# Reading a minibinder's interface with POP5

The target is POP5, a protein subunit of ribonucleases P and MRP, here from Acanthomorphata, the spiny-rayed fishes.

Target sequence: MVRVKSRYLLCEVNVTDRNQLLQLDDRAVSASVKDVVQRMYGDYGAALCSFGFSVKYVNAVSGIVFLRFPKKCYKRLWSALPFITSIEARGKKIQCFLNCIYVGGTIRTCQKFLIRYNAHQLRRMLPKCKSEEEKHKVQQAILDCCLTARTDESEDPLESEED

Starting minibinder, 74 residues: QILSKEDLDILKFFMEEFKVDSIDFDILKKEIEIKKKSIKFVKTTEIDNKEKIKEIFIIFDKKGISSITVKLKQ

Here is the predicted structure of the unmutated complex.
Amino acid sequence: MVRVKSRYLLCEVNVTDRNQLLQLDDRAVSASVKDVVQRMYGDYGAALCSFGFSVKYVNAVSGIVFLRFPKKCYKRLWSALPFITSIEARGKKIQCFLNCIYVGGTIRTCQKFLIRYNAHQLRRMLPKCKSEEEKHKVQQAILDCCLTARTDESEDPLESEED
Amino acid sequence: QILSKEDLDILKFFMEEFKVDSIDFDILKKEIEIKKKSIKFVKTTEIDNKEKIKEIFIIFDKKGISSITVKLKQ
């Protein structure tokens, strides 16, 4: 029995102009990853992408992306991501860079991490709030994140298999 | 040792891309195997006609490369 194992990279797309993020879609991200992998690793890289690379999720508002890589080569594919300088989407060139903030064995564990990550980022905003209205909005957002995280964590077994 | 063939190939690519001396690469491999936890590569890049500093961090644990992250500075 042969089973192809995957790794999921939770990435942020960082841009100077956040309005440019609205142009992102799965095809644009996929093409940009394939292009930079080809540039680094040649035909070998293209073959690696053919056997298990896919874009699983793109949130054009937040800039969050989930990339699926084959377990056997996810480090090689990951190593190319720092060299992305732009993504061409809908006829526009978006100047950006990608940062991977989590690697999981499933999309679910990436989603659980994202919820905790968002709550953490919101908590870092609290000391910087200048009004009670702004502070209240941030506190409410944290509470909403925590309720979501608690619901999802009720069944969180260890999901990664080690080599 | 900590570094797999895949890890070494990745590091070699970064060393070549950032024009790091081959002798320094051999020293770096020994340092990572003993205790070094991270490497930073720095490159000046141009975004929207402005010069920015791109920093790429490669982090190691007992299984080799564990993280590759990017920061962009003004």

All structures and binding effects described here are computed, and none is measured.

The binder's first helix lies against a helical stretch of the target. At one end, binder E6, D7 and D9 meet the positively charged target K75 and R76. Further along, binder I10, F13, F14, E17 and F18 cover a patch that includes target M40, S79 and F83. The binder's second and third strands reach target W78, P82, F97 and N99, and the loop between them hydrogen-bonds to target K75.

Each candidate makes one swap in the running best, which begins as this design.

## 1. K63F

Binder K63, in the loop before the third strand, hydrogen-bonds through its backbone to target K75. With phenylalanine here, computed binding goes down sharply, and the candidate is dropped.

The model cannot place this variant on the target reliably. Phenylalanine has the same backbone groups as lysine, so the old contact does not explain the loss. A large nonpolar ring may favor a different loop shape.

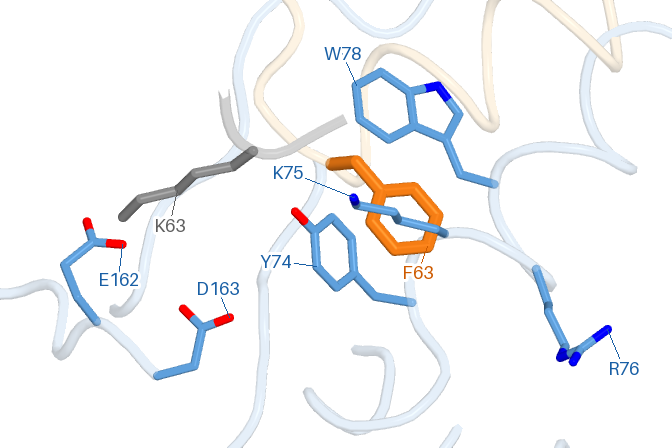
K63F overlaid on the earlier pose near target Y74, K75, R76 and W78, with the old side chain gray, the new one orange and target residues blue. Only one of the repeated predictions is pictured each time, with dashes for its possible hydrogen bonds; the text follows the consensus of the predictions, so the two can differ.

## 2. F14Y

Binder F14, in the first helix, rests against target S79 and F83. Tyrosine adds a hydroxyl to its ring. Predicted binding is improved, and this candidate becomes the running best.

Y14 keeps both packing partners and adds a hydrogen bond to the backbone of target S79. The bond may contribute, though a subtle change in how the side chain sits could matter as much.

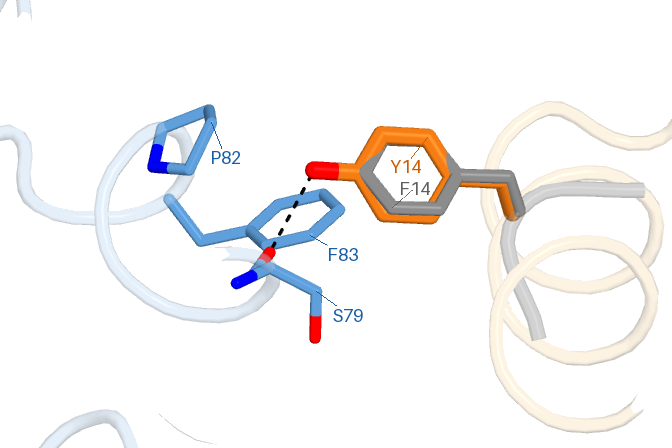
F14Y beside target S79, P82 and F83.

## 3. Y14L

Leucine now replaces binder Y14, which touches target S79 and F83 and bonds to the S79 backbone. Predicted binding is essentially unchanged, so tyrosine stays.

L14 packs only against target F83, and binder K5 comes close to the like-charged target R76. Neither the ring nor its hydrogen bond therefore seems essential. The contacts do not explain why leucine matches tyrosine when phenylalanine falls short.

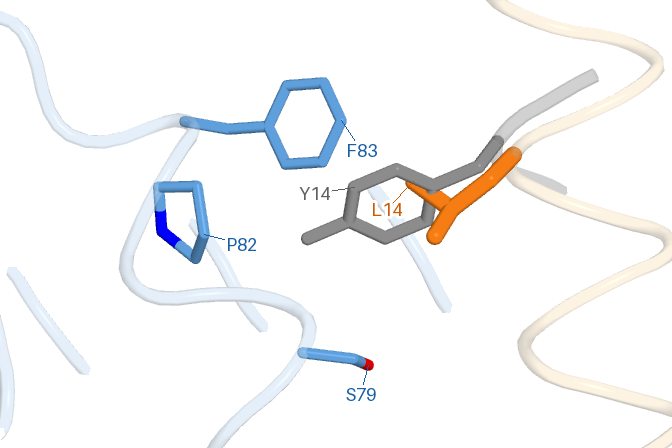
Y14L with target S79, P82 and F83.

## 4. I65P

Binder I65, a loop residue, makes a backbone hydrogen bond to target K75. Swapping it for proline brings a large predicted loss, and isoleucine is kept.

No dependable bound structure emerges. Proline restricts the backbone and lacks an amide hydrogen, so it may disturb the loop geometry that presents this bond.

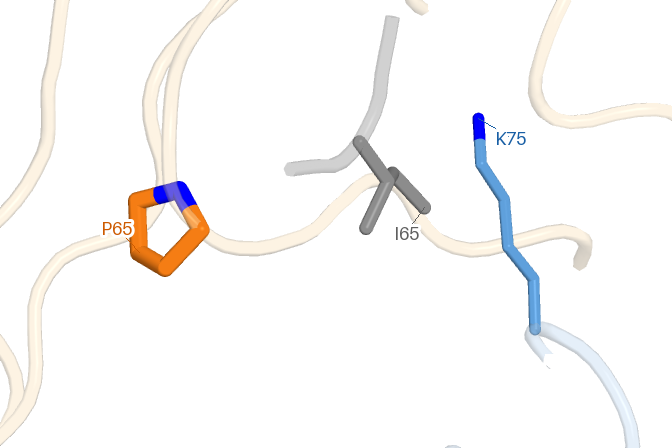
I65P superimposed on the earlier pose, next to target K75.

## 5. I65Y

Tyrosine is next at binder I65, whose backbone bonds to target K75. The predicted effect is strongly negative, and the running best stands.

Again the placement is uncertain. Tyrosine has an ordinary backbone, so proline's peculiarities cannot explain both results. The isoleucine side chain may itself help hold the loop in shape.

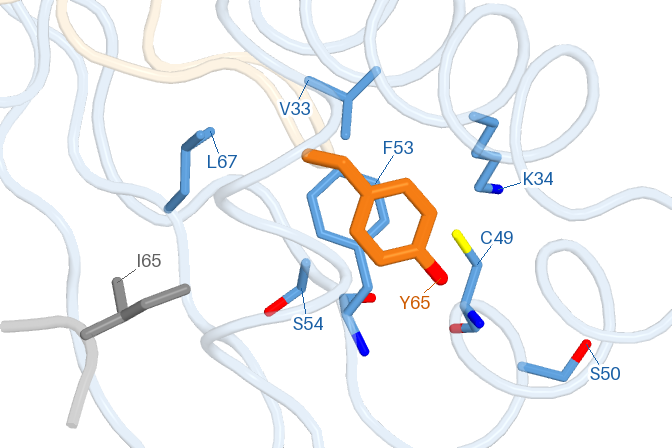
I65Y overlaid on the earlier pose, with target residues including V33, K34, F53 and L67.

## 6. V70Q

Binder V70, on the third strand, packs against target P82 and F97 and bonds through its backbone to target N99. The glutamine candidate is far inferior by the score and is set aside.

Its position on the target is unresolved. Valine is compact and branches at its beta carbon, a shape that suits strands. A longer, flexible side chain ending in an amide probably fits poorly beside these nonpolar rings.

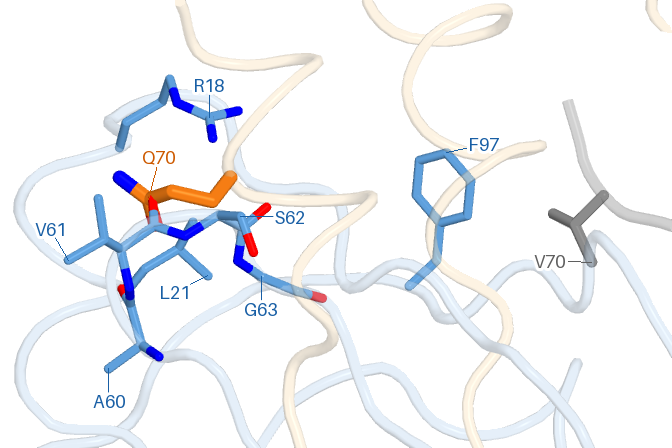
V70Q laid over the earlier pose, with target residues including L21, V61 and F97.

## 7. K54I

Binder K54, on the second strand, hydrogen-bonds to the backbone of target P82. Isoleucine takes its place, and computed binding goes up. The swap joins F14Y in the running best.

I54 gives up that bond and packs against target F97. Another stretch of the binder also engages: I47 touches target F97, while E46 and the backbone of D48 hydrogen-bond to target Q95. A nonpolar, strand-favoring residue plausibly suits this aromatic surface and lets its neighbors settle closer, though no one contact can be credited.

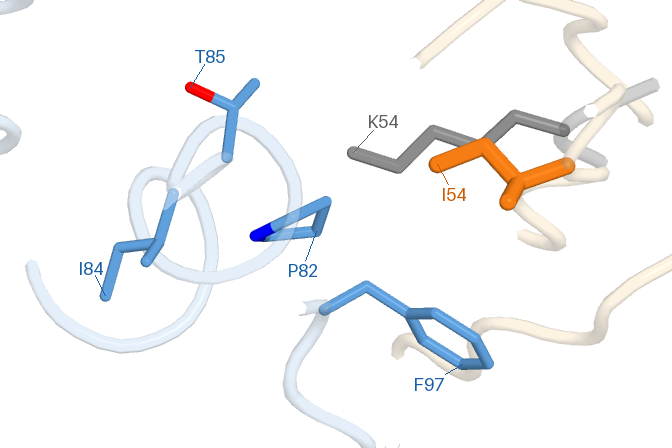
K54I near target P82, I84, T85 and F97.

## 8. I10R

Binder I10, in the first helix, lies against target K75, R76 and S79. When it becomes arginine, predicted binding is greatly reduced, so the swap is discarded.

The model finds no convincing arrangement of the two proteins. Arginine would put a positive charge beside two others while removing compact nonpolar packing, and either change could be costly.

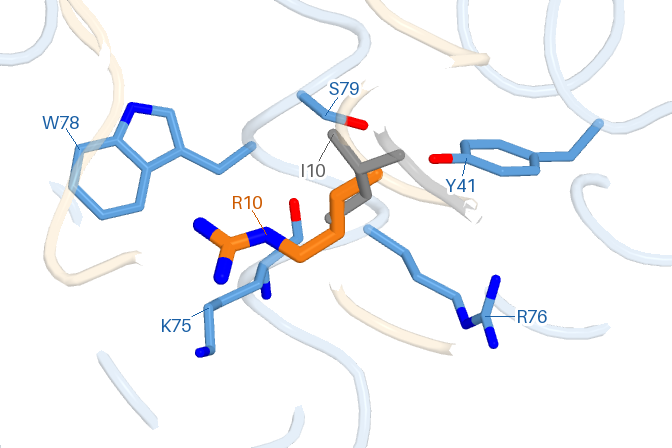
I10R superimposed on the earlier pose among target Y41, K75, R76, W78 and S79.

## 9. V70T

Threonine replaces binder V70, which contacts target P82 and F97 and makes a backbone bond to target N99. Computed binding holds about level, and valine remains.

T70 keeps the F97 packing and N99 bond but leaves P82. The hydrogen bonds from binder E46 and N49 to target Q95 also lapse. Threonine has nearly valine's shape, so the contrast with glutamine suggests that size and branching matter more here than strict hydrophobicity.

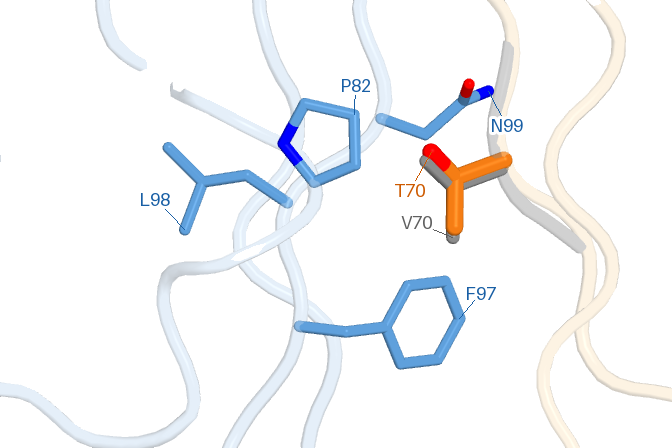
V70T alongside target P82, F97, L98 and N99.

## 10. E46K

Binder E46, on the first strand, hydrogen-bonds to target Q95. Lysine reverses its charge. There is no appreciable predicted gain or loss, and the swap is not adopted.

K46 only grazes target T85 and Q95, while binder I47 picks up target V15. The glutamate's bond seems to be worth little, or the new packing offsets its loss.

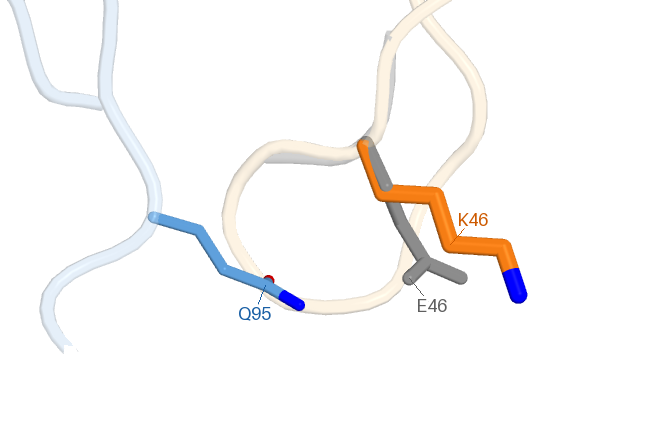
E46K next to target Q95.

## 11. E46I

This candidate puts isoleucine at binder E46, the hydrogen-bond partner of target Q95. The predicted effect is neutral, leaving glutamate in place.

I46 makes only glancing contact with target T85 and Q95, and binder I47 again reaches target V15. Acidic, basic and nonpolar side chains perform alike, as one might expect at the rim of an interface.

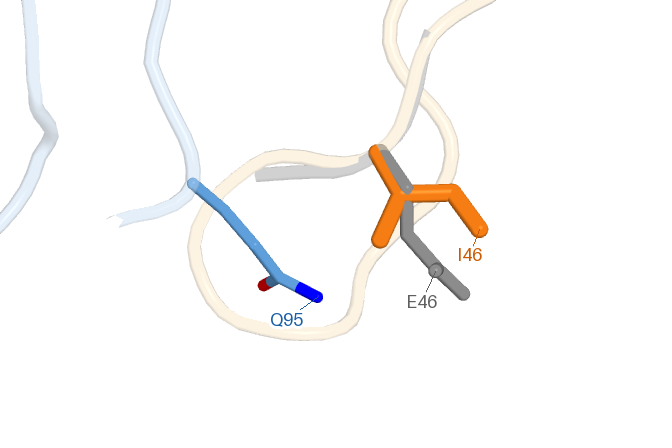
E46I beside target Q95.

## 12. I68E

Binder I68, on the third strand, packs against target W78 and S79 and makes a backbone hydrogen bond to W78. With glutamate, computed binding goes down steeply. Isoleucine is retained.

The variant has no well-defined docking position. Covering a carboxylate with tryptophan would probably cost it favorable contacts with water, and glutamate also suits a strand less well than isoleucine.

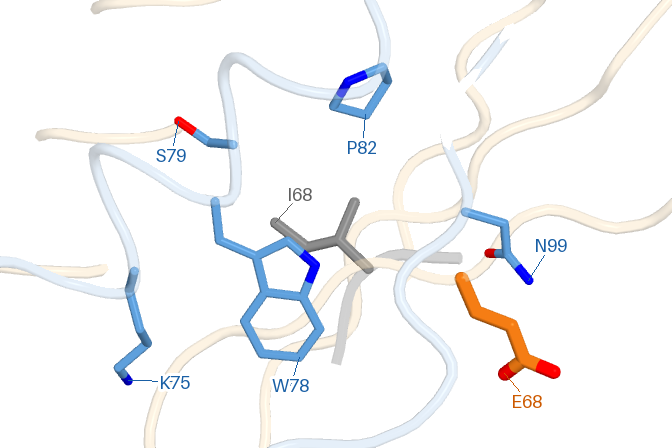
I68E overlaid on the earlier pose near target K75, W78, S79, P82 and N99.

## 13. D7W

Binder D7, early in the first helix, forms a salt bridge with target K75. Tryptophan here gives a severe predicted loss, and the running best carries on.

The modelled complex is too uncertain to read for contacts. The swap removes a complementary charge and adds considerable bulk, and this candidate cannot separate the two effects.

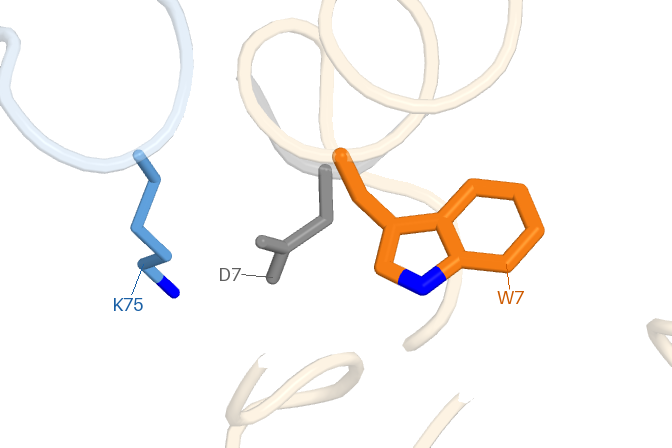
D7W laid over the earlier pose beside target K75.

## 14. E6Q

Binder E6, in the first helix, packs against target K75 and R76 and hydrogen-bonds to the R76 backbone. Glutamine keeps its shape without the charge. Predicted binding barely moves, so E6 stays.

Q6 preserves the packing and bonds to the backbones of target K72, K75 and R76. Elsewhere, binder E46 lets go of target Q95, and binder I54 of target F97. These changes may balance, but a negative charge appears unnecessary here.

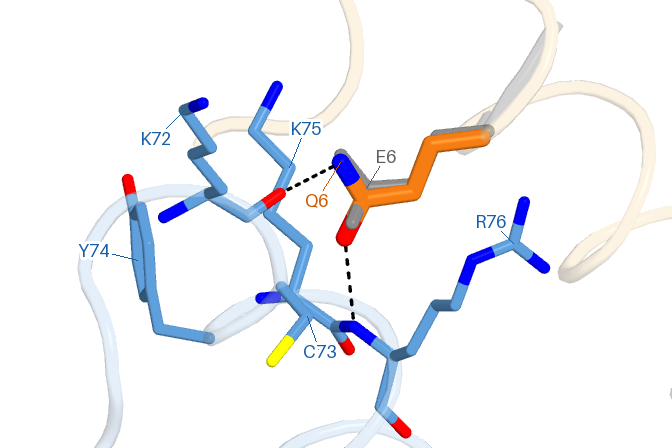
E6Q with target K72, C73, Y74, K75 and R76.

## 15. Y14R

In the running best, binder Y14 touches target M40, S79 and F83 and bonds to the S79 backbone. Arginine is swapped in, and predicted binding is reduced by a wide margin. Tyrosine is kept.

No trustworthy pose is found. Phenylalanine, tyrosine and leucine all offer target F83 a nonpolar surface, whereas arginine probably brings a charge into a patch with nothing to balance it.

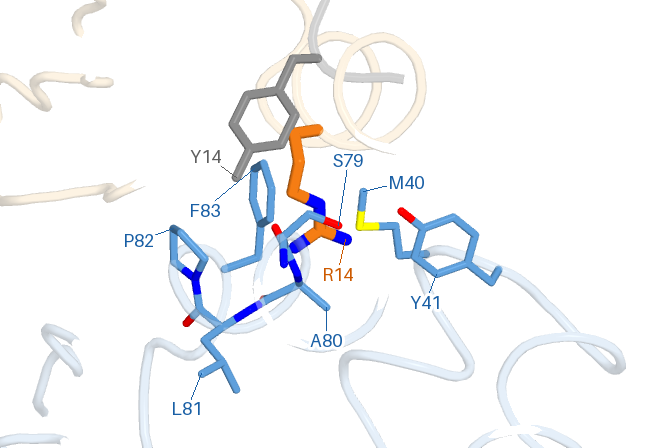
Y14R superimposed on the earlier pose, with target residues including M40, S79, P82 and F83.

## 16. I56M

Binder I56, on the second strand, packs against target P82. Methionine is also nonpolar, but longer and unbranched. This candidate is much inferior by the score and is not carried forward.

M56 still touches P82, yet binder E46 and D48 lose their bonds to target Q95, and binder I47 leaves target F97. Isoleucine's shape may help position that neighboring stretch, so keeping the local contact is not enough.

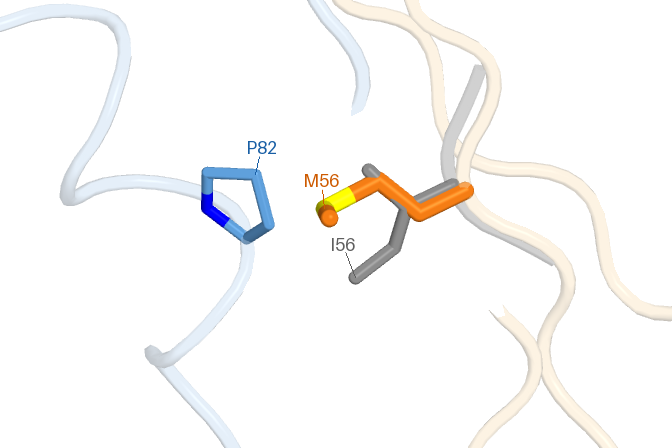
I56M against target P82.

## 17. E6D

Aspartate shortens binder E6, which lies against target K75 and R76 and bonds to the R76 backbone. Computed binding stays much the same, and glutamate is retained.

D6 loses the K75 contact and the bond to the target backbone, but it still packs against R76 and forms a salt bridge with it. This position seems to allow several polar solutions of similar value.

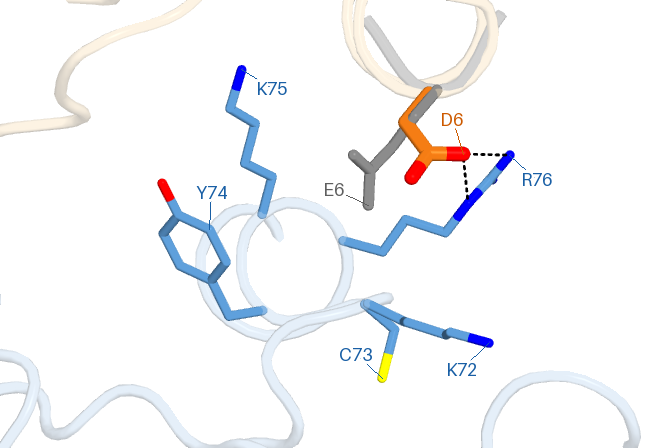
E6D near target K72, C73, Y74, K75 and R76.

## The best design

The overall best is candidate 7, carrying F14Y and K54I. Its predicted binding is improved over the start, and its interface is modelled with confidence.

Final sequence: QILSKEDLDILKFYMEEFKVDSIDFDILKKEIEIKKKSIKFVKTTEIDNKEKIIEIFIIFDKKGISSITVKLKQ

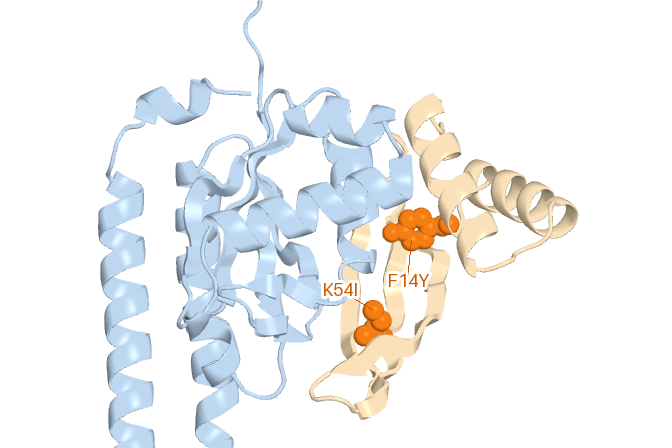
The final complex, with the target pale blue, the binder pale orange and the side chains changed by F14Y and K54I as orange spheres.

## What this target wants

The predictions favor nonpolar cover for target M40, W78, P82, F83 and F97. On the binder's strands, that means compact, beta-branched side chains: isoleucine at 54, 56 and 68, and valine or threonine at 70. On its helix, they favor tyrosine or leucine at 14, facing target F83.

Around target K75 and R76, they favor keeping binder D7 as a charge partner and I10 for packing. They also favor leaving binder K63 and I65 alone, although the loop's modelled contacts run through its backbone. Binder position 6 accepts glutamate, glutamine or aspartate, and position 46 tolerates very different side chains.

The swaps to avoid, by these predictions, put charge at binder positions 10, 14 or 68, longer flexible side chains at 56 or 70, bulky rings at 7, 63 or 65, or proline at 65.